Binder variants against a Hymenobacter rhodanese-related sulfurtransferase

The target is a rhodanese-related sulfurtransferase from Hymenobacter.

Target sequence: MEILAWLQAWYVARCDGEWEFREGIKLLSVSNPGWSVEINVSDTPLEDARIPLTQFHQSATDWYGYFLEDALFVGSGDPAKLEIILQVFRSLIEDSLPVASSATGS

Starting antibody Fv and first running best, with heavy chain (H:) and light chain (L:) each numbered sequentially: VH: EVKLQESGPGLVAPSQSLSITCTVSGFSLTDFYVNWVRQPPGKGLEWLGMINVDGDTYYNSALKSRLSISKDNSKSQVFLKMNSLQTDDTARYYCARIAIVFFKDASDYWGQGTSVTVSS VL: DIELTQSPASLAVSLGQRATISCRASKSVILYRVNALFWYQQKPGQPPKLLIYLATYRDSGVPDRFWGSGSGTDFTLNIHPVEEEDAATYYCQHSDSTPATFGAGTKLEIK

Computed backbone of the complex, before any changes:
Amino acid sequence: MEILAWLQAWYVARCDGEWEFREGIKLLSVSNPGWSVEINVSDTPLEDARIPLTQFHQSATDWYGYFLEDALFVGSGDPAKLEIILQVFRSLIEDSLPVASSATGS
Amino acid sequence: EVKLQESGPGLVAPSQSLSITCTVSGFSLTDFYVNWVRQPPGKGLEWLGMINVDGDTYYNSALKSRLSISKDNSKSQVFLKMNSLQTDDTARYYCARIAIVFFKDASDYWGQGTSVTVSS
Amino acid sequence: DIELTQSPASLAVSLGQRATISCRASKSVILYRVNALFWYQQKPGQPPKLLIYLATYRDSGVPDRFWGSGSGTDFTLNIHPVEEEDAATYYCQHSDSTPATFGAGTKLEIK
């Protein structure tokens, strides 16, 4: 599934009449230039998870980073890094699902 | 290996102009921004200005009217020019590489600095 | 227009003890969920060296006896245990997308 379609489906699944009122997803352009990503992971398996700042920096035009704290996924990257930040988020969500991927046994 | 090296005149008379060259190696000026910082003898660090990869410049507002920063990417050189020098411009002048850390600027590698004395 | 106030201006600490250096910002340095605050070490006769970025993260090669803490306006650099080579002046710096601001520095001596 393409990342934008995945994000939309995830967002729809999170909407329960309360979660989306707490500013569920923010995508902003920032200086230097680049992207800021904030995704509320309250009421998900990631709610109590903590990921320290993880950063990749090759140049002023090739960098990104992310962290997870206080039920908030935060990412930032150069103008070409929005998709990779969202793919990191997707991987975190998919890896947090119950190991009972025994759905293959269902 | 990342290196920065400043080269300047050493001694300058009051009211004259200062020109300092920062020569860099181990990275490209198309990939990293550069800061200029000075330090008067026995005193703290004072930011002067910076130049980004596109050649856009930003300056300390108190010194802006006297400063000019430029670069030559093909020669791996950054230039600082300051006009109307006075004795309180006596300092060690540094260039430093800027790394972008979560869209914020950190000076991760510094040159040794070059000493400039403004005296008659 | 953010001012950084470092304290103390100097301190003397015995080998093996803790040094604590304070930096206070006149306004919050939080932007997009990160603290835009940095710590530098400058040993006598040497250029500054980046030590801590974004208030709490050590730069590559920095020993874990250095650690930063704080958020918003109040920040601390800690050194424990203090070693001989830590005799230096320490600077905090705020860096937005605009001009950088340095604190006045804190000189650490080993007594």
């Amino acid at each position: 599934m393409e990342i934008l379609a995945w994000l939309q489906a995830w967002y729809v699944a999170r909407c329960d009449g309360e979660w989306e009122f707490r500013e569920g997803i923010k995508l902003l352009s920032v200086s230097n230039p680049g992207w800021s990503v904030e995704i509320n992971v309250s009421d998900t398996p990631l709610e109590d998870a903590r990921i320290p700042l993880t950063q990749f920096h090759q140049s002023a035009t090739d960098w990104y980073g992310y962290f997870l704290e206080d039920a908030l996924f935060v990412g930032s990257g150069d103008p070409a890094k929005l998709e990779i930040i969202l793919q990191v988020f997707r991987s975190l969500i998919e890896d947090s699902l119950p190991v009972a991927s025994s759905a293959t046994g269902s | 290996e990342v290196k920065l090296q400043e080269s300047g005149p050493g001694l300058v008379a009051p009211s004259q102009s200062l020109s300092i060259t920062c020569t860099v190696s181990g990275f490209s000026l198309t990939d990293f921004y550069v800061n200029w910082v000075r330090q008067p003898p026995g005193k703290g660090l004072e930011w002067l200005g910076m130049i980004n990869v596109d050649g856009d410049t930003y300056y300390n507002s108190a010194l802006k009217s006297r400063l000019s920063i430029s670069k030559d990417n093909s020669k791996s050189q950054v230039f600082l020019k300051m006009n109307s020098l006075q004795t309180d411009d006596t300092a060690r002048y540094y260039c430093a590489r800027i790394a972008i850390v979560f869209f914020k600027d950190a000076s991760d590698y510094w040159g040794q600095g070059t000493s400039v004395t403004v005296s008659s | 227009d953010i001012e950084l106030t470092q304290s103390p201006a100097s301190l003397a600490v015995s080998l093996g003890q803790r040094a604590t250096i304070s930096c206070r910002a006149s306004k919050s340095v939080i932007l997009y969920r990160v603290n835009a605050l940095f710590w530098y070490q400058q040993k006598p006769g040497q250029p500054p060296k980046l030590l801590i970025y974004l208030a709490t993260y050590r730069d590559s090669g920095v020993p874990d006896r250095f650690w930063g803490s704080g958020s918003g306006t109040d920040f601390t650099l800690n050194i424990h245990p203090v070693e001989e080579e830590d005799a230096a002046t320490y600077y905090c710096q705020h860096s937005d997308s605009t001009p950088a601001t340095f604190g006045a520095g804190t000189k650490l001596e080993i007594k």

The structures and the effects described here are all computed, and none has been checked by experiment.

The first variant is H:D31Y + H:F103E. In the starting design, H:Asp31 in CDR-H1 packs against target Ser59 and shares a backbone-to-backbone hydrogen bond with target Ala60. H:Phe103 in CDR-H3 packs on target Val30, Trp63 and Ser76, and its backbone hydrogen-bonds to target Asn32. In comparison to the running best, the binder carrying both mutations shows a large predicted loss of affinity for the target, so neither is kept. The model gives no reliable placement for the new side chains. A charged glutamate is probably a poor substitute for phenylalanine beside Val30 and Trp63, but the two effects cannot be separated.

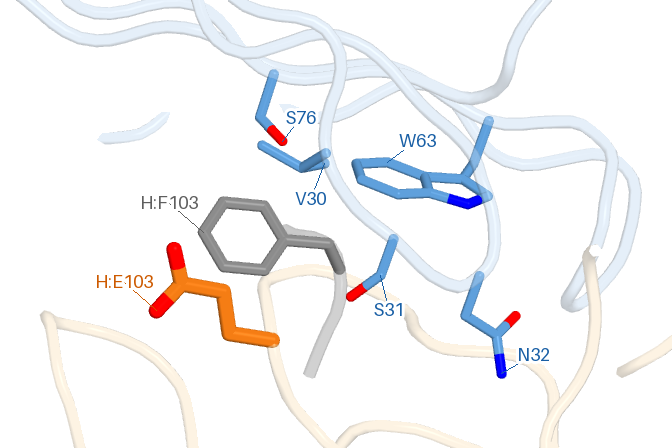
Close-up of H:F103E, with the old side chain in gray, the new one in orange and target residues Val30, Ser31, Asn32, Trp63 and Ser76 in blue. In every panel, a dashed line is a polar contact in that particular model; the text counts only contacts that most of the models share.

The variant H:I100W + L:Y32W + L:Y57L changes three contact positions. H:Ile100 in CDR-H3 packs on target Ala60 and Trp63, with a backbone hydrogen bond to target His57. L:Tyr32 in CDR-L1 packs on target Leu28, Val30 and Ser36, and L:Tyr57 in CDR-L2 packs on target Leu53. Predicted affinity following these mutations, with the running best as reference, decreases sharply, and the running best stands. No dependable pose is available to show what replaces the old contacts. The bulk of two added tryptophans may be hard to fit, though no single mutation can be blamed.

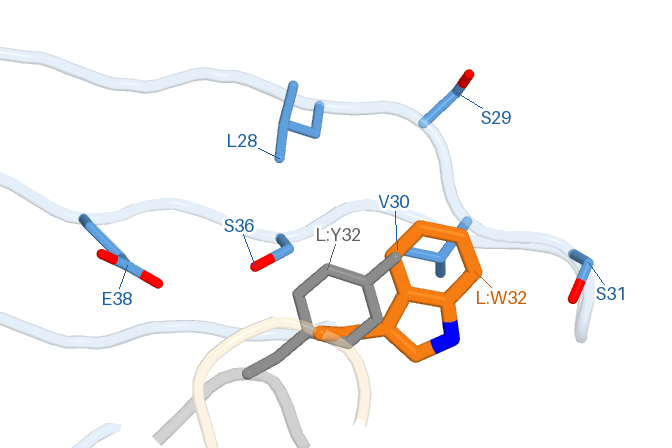
Close-up of L:Y32W with target residues Leu28, Ser29, Val30, Ser31, Ser36 and Glu38.

L:Y32D is a single mutation at the CDR-L1 tyrosine that packs on target Leu28, Val30 and Ser36. In simulations of the complex with the target, this variant is predicted to bind less favorably than the running best, and it is dropped. Its pose is too uncertain to read new contacts from. A likely reason is that a small, charged aspartate cannot replace the tyrosine's packing on Leu28 and Val30.

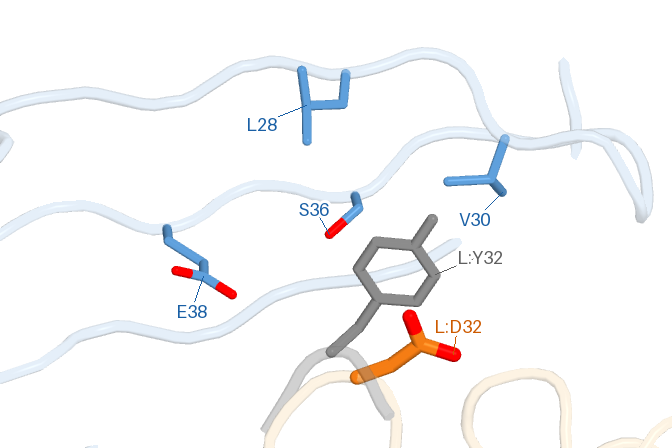
Close-up of L:Y32D with target residues Leu28, Val30, Ser36 and Glu38.

Next comes H:Y33D + H:K104I + L:L31Q. H:Tyr33 in CDR-H1 packs on target Ala60, H:Lys104 in CDR-H3 makes only marginal contact with target Asn32, and L:Leu31 in CDR-L1 has no lasting contact. With the three mutations in place, predicted binding stays about level, and the running best is unchanged. H:Asp33 only grazes Ala60, while the other two new residues make no stable contact. Nearby, H:Phe102 gains packing on target Tyr66 and H:Phe103 on target Asn32 and Gly34, while L:Tyr32 loses Leu28. These shifts may offset one another.

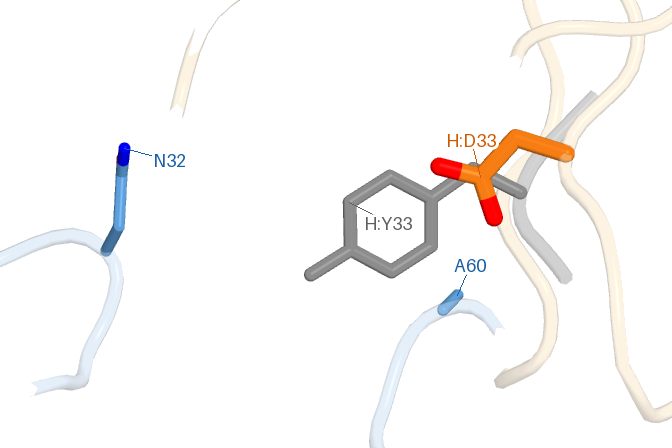
Close-up of H:Y33D with target residues Asn32 and Ala60.

H:D31Q returns to the CDR-H1 residue that packs on target Ser59 and pairs with target Ala60 through its backbone. There is reason to expect that this mutation makes binding to the target neither stronger nor weaker, so it is not carried forward. H:Gln31 keeps both the packing and the backbone hydrogen bond. The aspartate's negative charge therefore seems to matter little here.

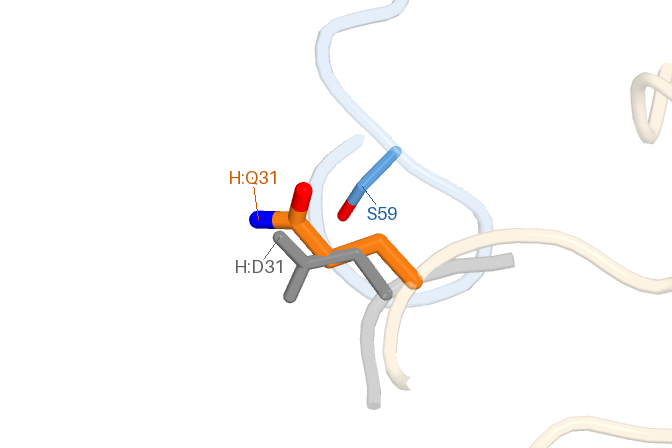
Close-up of H:D31Q with target residue Ser59.

L:Y32M replaces the same CDR-L1 tyrosine, with its packing on target Leu28, Val30 and Ser36, by a flexible, nonpolar side chain. The mutation likely makes the binder, relative to the running best, neither tighter nor looser, and the running best stays. L:Met32 packs on target Lys26, Leu28, Ser36 and Val37. Elsewhere, H:Phe102 gains Tyr66 and the backbone of H:Phe103 gains a hydrogen bond to target Ser31, while L:Val34 loses target Phe67. Methionine is large and nonpolar enough, it seems, to stand in for the tyrosine.

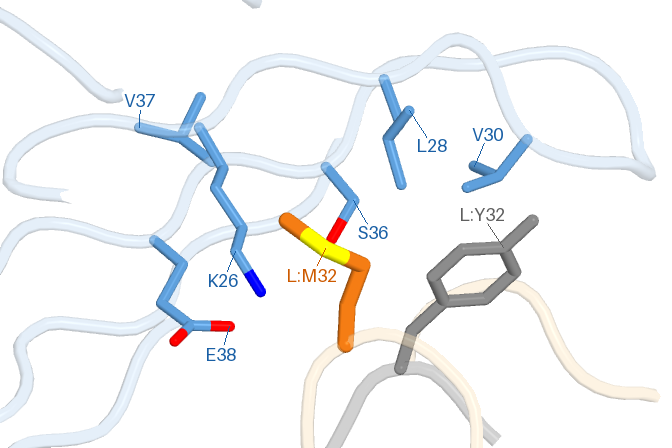
Close-up of L:Y32M with target residues Lys26, Leu28, Val30, Ser36, Val37 and Glu38.

H:F102Y adds a single hydroxyl group to a CDR-H3 phenylalanine. H:Phe102 packs on target Leu53, Gly65, Phe67, Val74, Gly75 and Ser76, and its backbone hydrogen-bonds to target Gln55. In comparison to the running best, the binder carrying H:F102Y shows a predicted loss of affinity for the target, and it is set aside. H:Tyr102 makes only slight contact with Leu53, Gln55 and Trp63. H:Phe103 also loses its backbone hydrogen bond to Asn32, and L:Tyr32 its packing on Leu28. The added polar group probably sits poorly among Leu53, Phe67 and Val74.

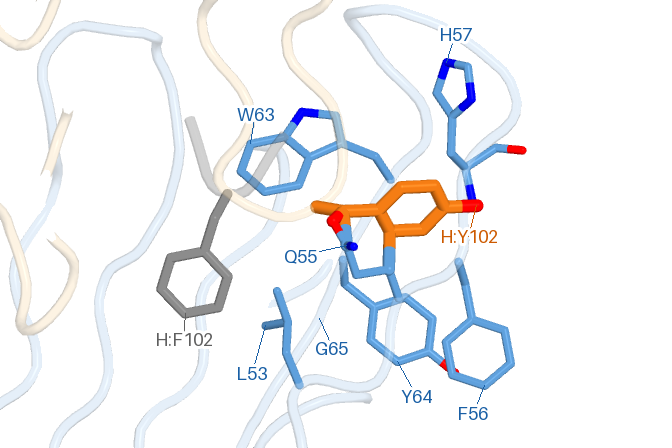
Close-up of H:F102Y with target residues Leu53, Gln55, Phe56, His57, Trp63, Tyr64 and Gly65.

H:A99E puts a longer, acidic side chain in CDR-H3, where H:Ala99 has only marginal contact with target His57. Predicted affinity following the mutation, with the running best as reference, is maintained, and the mutation is not adopted. H:Glu99 now packs on His57, and H:Phe103 gains target Asn32, Gly34 and Trp35, while L:Tyr32 loses Leu28. The extra contacts bring no predicted benefit, and the contact pattern does not say why.

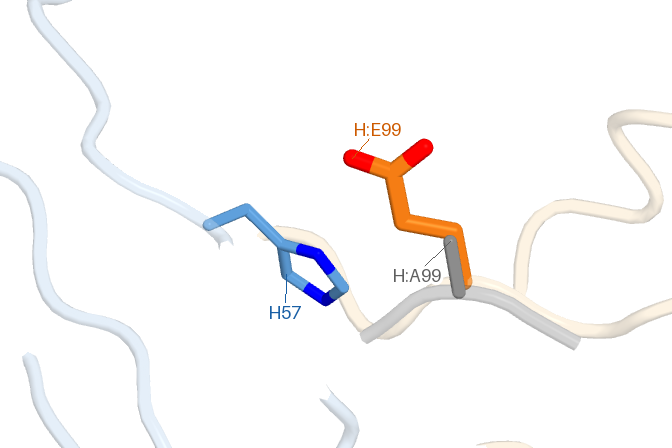
Close-up of H:A99E with target residue His57.

H:V101I + H:D108E makes two conservative changes in CDR-H3. H:Val101 lightly touches target Gln55, and H:Asp108 has no stable target contact. In simulations of the complex with the target, the variant is predicted to bind about as favorably as the running best, which remains in place. H:Ile101 still only brushes Gln55, and H:Glu108 stays out of contact. Both swaps preserve the character of the side chain, which fits the small effect.

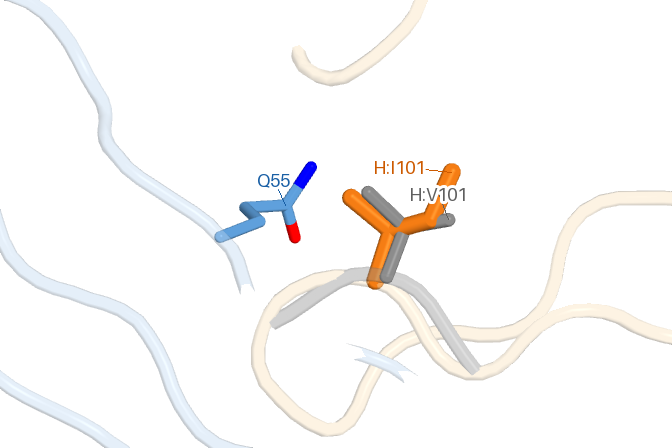
Close-up of H:V101I with target residue Gln55.

H:D31T + H:Y33F + H:F102P alters two CDR-H1 residues and one in CDR-H3. H:Asp31 packs on target Ser59 and pairs with Ala60, H:Tyr33 packs on Ala60, and H:Phe102 fills the broad patch from Leu53 to Ser76 described above. With these mutations in place, predicted binding falls steeply, and none is kept. The modelled pose is not trustworthy enough to give new contacts. Proline lacks the aromatic ring that covers this patch, a plausible contributor, but the three changes are not separated.

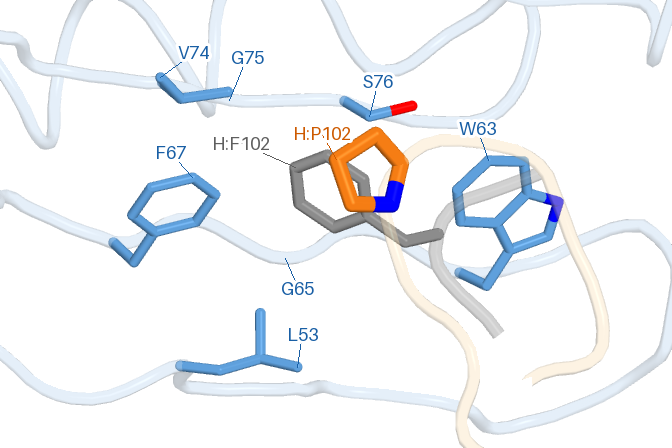
Close-up of H:F102P with target residues Leu53, Trp63, Gly65, Phe67, Val74, Gly75 and Ser76.

H:Y33H + H:V53I + H:A99K spans all three heavy-chain CDRs. H:Tyr33 packs on target Ala60, H:Val53 in CDR-H2 just reaches Ala60, and H:Ala99 just reaches His57. There is reason to expect that the combination makes binding to the target stronger, and it becomes the running best. H:His33 has slight contact with Asn32 and Ala60, H:Ile53 packs on Ala60, and H:Lys99 packs on His57. The larger isoleucine may help by covering more of the nonpolar alanine, but the gain belongs to the set.

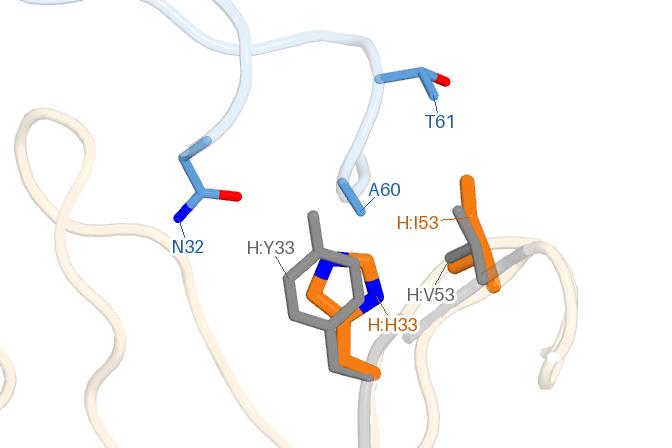
Close-up of H:Y33H and H:V53I with target residues Asn32, Ala60 and Thr61.

H:A106L + L:P99S is built on that new running best. H:Ala106 in CDR-H3 and L:Pro99 in CDR-L3 both lack stable contact with the target. The pair likely makes the binder, relative to the running best, a tighter binder, and both mutations are carried forward. The new residues also stay clear of the target. H:Phe102 gains Tyr66 and H:Phe103 gains Gly34 and Trp35, but H:Phe102 loses its backbone hydrogen bond to Gln55 and L:Tyr32 loses Leu28 and Ser36. These mixed changes do not clearly explain the gain.

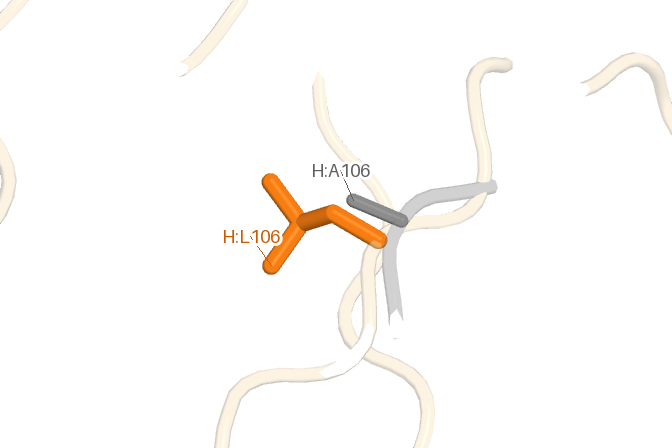
Close-up of H:A106L, with no target residue close enough to be drawn.

H:K104I, seen earlier in a combination, now stands alone. In the current running best, H:Lys104 in CDR-H3 has no stable target contact. In comparison to the running best, the binder carrying H:K104I shows a predicted gain in affinity for the target, and the mutation is kept. H:Ile104 makes no stable contact either. The side chain of L:Tyr57 gains a hydrogen bond to the backbone of target Leu53, while L:Tyr53 loses its packing on that residue. The contacts leave the cause open.

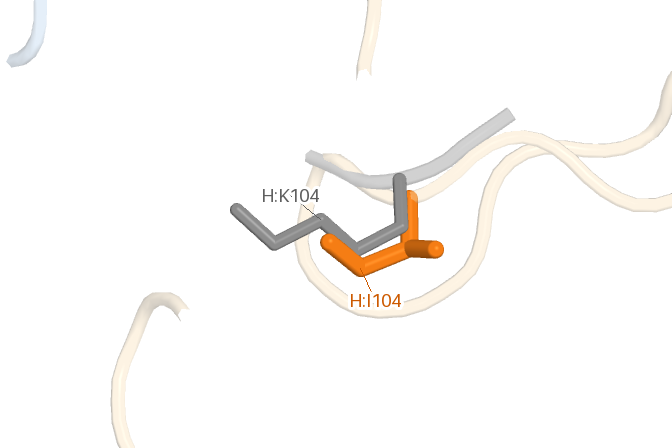
Close-up of H:K104I, with no target residue close enough to be drawn.

L:S95A removes a hydroxyl group from CDR-L3, at a serine with no stable target contact. Predicted affinity following the mutation, with the running best as reference, is maintained, so the serine stays. L:Ala95 is likewise out of contact, which is consistent with the small effect.

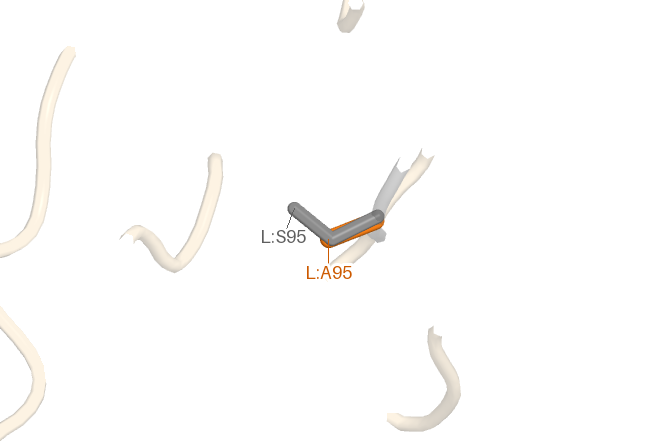
Close-up of L:S95A, with no target residue close enough to be drawn.

H:G55D + H:V101I pairs a CDR-H2 change with a second look at H:101. H:Gly55 has no stable target contact, while H:Val101 now packs on Gln55. In simulations of the complex with the target, the variant is expected to bind about as favorably as the running best, which is retained. H:Asp55 remains out of contact, and H:Ile101 packs on both Leu53 and Gln55. The backbone of H:Phe103 regains its hydrogen bond to Asn32, but L:Tyr57 loses target Pro52. Gains and losses may roughly cancel.

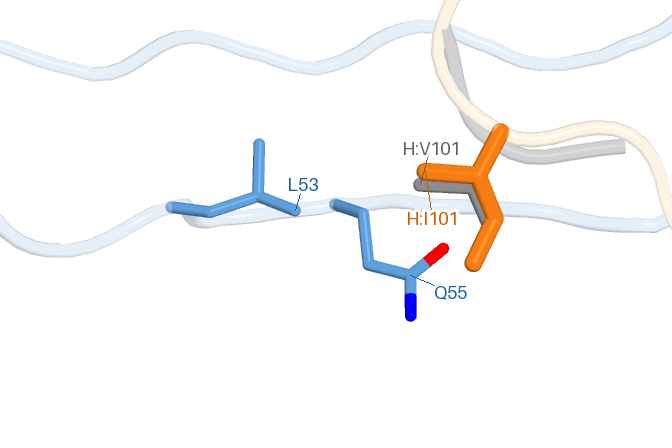
Close-up of H:V101I with target residues Leu53 and Gln55.

H:K99E + L:L31E + L:R33G changes charge at three positions. H:Lys99 packs on target His57, and L:Leu31 has no stable contact. L:Arg33 in CDR-L1 packs on target Glu38, Leu72 and Val74 and forms a salt bridge with Glu38, despite lying near the like-charged target Lys26. With these mutations in place, predicted binding falls sharply, and all three are rejected. H:Glu99 still packs on His57 and L:Glu31 remains out of contact, but L:Gly33 only skims Glu38 and Phe67. Losing the salt bridge is a likely contributor, though not an isolated one.

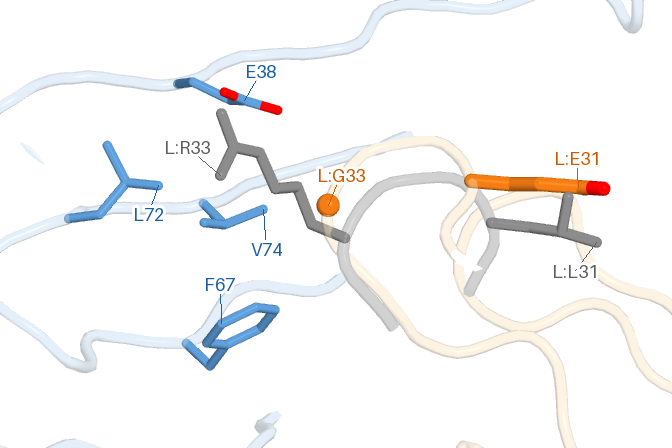
Close-up of L:R33G and L:L31E with target residues Glu38, Phe67, Leu72 and Val74.

H:H33F + H:I100W + H:V101Y introduces three aromatic residues. H:His33 lightly touches Ala60, H:Ile100 packs on Ala60 and Trp63 with its backbone bonded to His57, and H:Val101 packs on Gln55. There is reason to expect that the combination makes binding to the target much weaker, and the running best is left as it is. The new side chains have no reliable modelled position. Crowding by the added bulk is possible, but the contacts cannot confirm it.

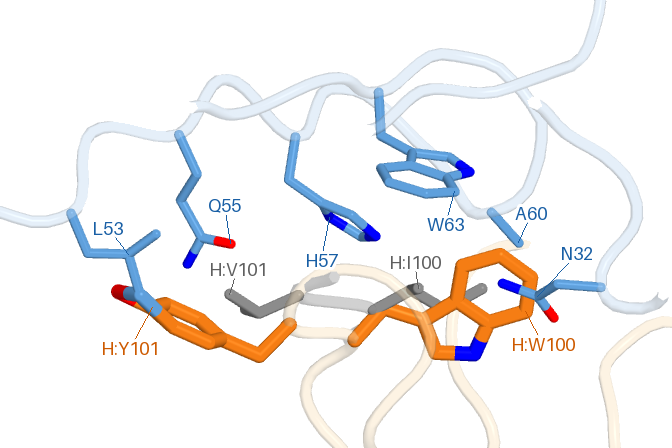
Close-up of H:I100W and H:V101Y with target residues Asn32, Leu53, Gln55, His57, Ala60 and Trp63.

The overall best is therefore the running best set by H:K104I. It carries H:Y33H, H:V53I, H:A99K, H:K104I, H:A106L and L:P99S, and its predicted binding is far better than that of the starting design.

Overall best design: VH: EVKLQESGPGLVAPSQSLSITCTVSGFSLTDFHVNWVRQPPGKGLEWLGMINIDGDTYYNSALKSRLSISKDNSKSQVFLKMNSLQTDDTARYYCARIKIVFFIDLSDYWGQGTSVTVSS VL: DIELTQSPASLAVSLGQRATISCRASKSVILYRVNALFWYQQKPGQPPKLLIYLATYRDSGVPDRFWGSGSGTDFTLNIHPVEEEDAATYYCQHSDSTSATFGAGTKLEIK

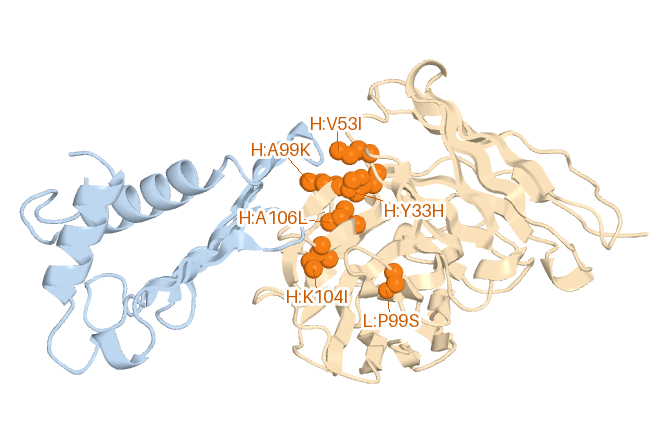
The whole final complex, with the target in pale blue, the binder in pale orange and the side chains that differ from the start as orange spheres.

What the predictions favor is a mostly nonpolar CDR-H3 held by a few polar contacts. H:102 calls for phenylalanine, which packs on Leu53, Phe67 and Val74; tyrosine alone weakens predicted binding, and proline appears only in a combination predicted to be much weaker. H:Phe103 packs on Val30, Trp35 and Trp63, and a charged residue looks risky there, though glutamate is tested only alongside another change. H:Ile100 suits Ala60 and Trp63, while tryptophan occurs only in two combinations with much weaker predicted binding. At H:101, valine and isoleucine look interchangeable.

On the light chain, L:32 needs a sizeable side chain that can pack on nonpolar residues: tyrosine and methionine are predicted to perform alike, and aspartate to do worse. L:Arg33 is worth keeping for its salt bridge with Glu38, with the caution that its loss is tested only in company.

Around the edge, H:31 accepts aspartate or glutamine, both of which keep the contacts with Ser59 and Ala60. Isoleucine at H:53 and lysine at H:99 belong to a favorable set, but neither is proven alone, and glutamate at H:99 brings no predicted gain by itself. Isoleucine at H:104 is predicted to help alone in the later background, without touching the target, so positions outside the contact surface also deserve attention. The main things to avoid are polar or charged groups in the nonpolar patches and, more tentatively, several bulky aromatic replacements at once.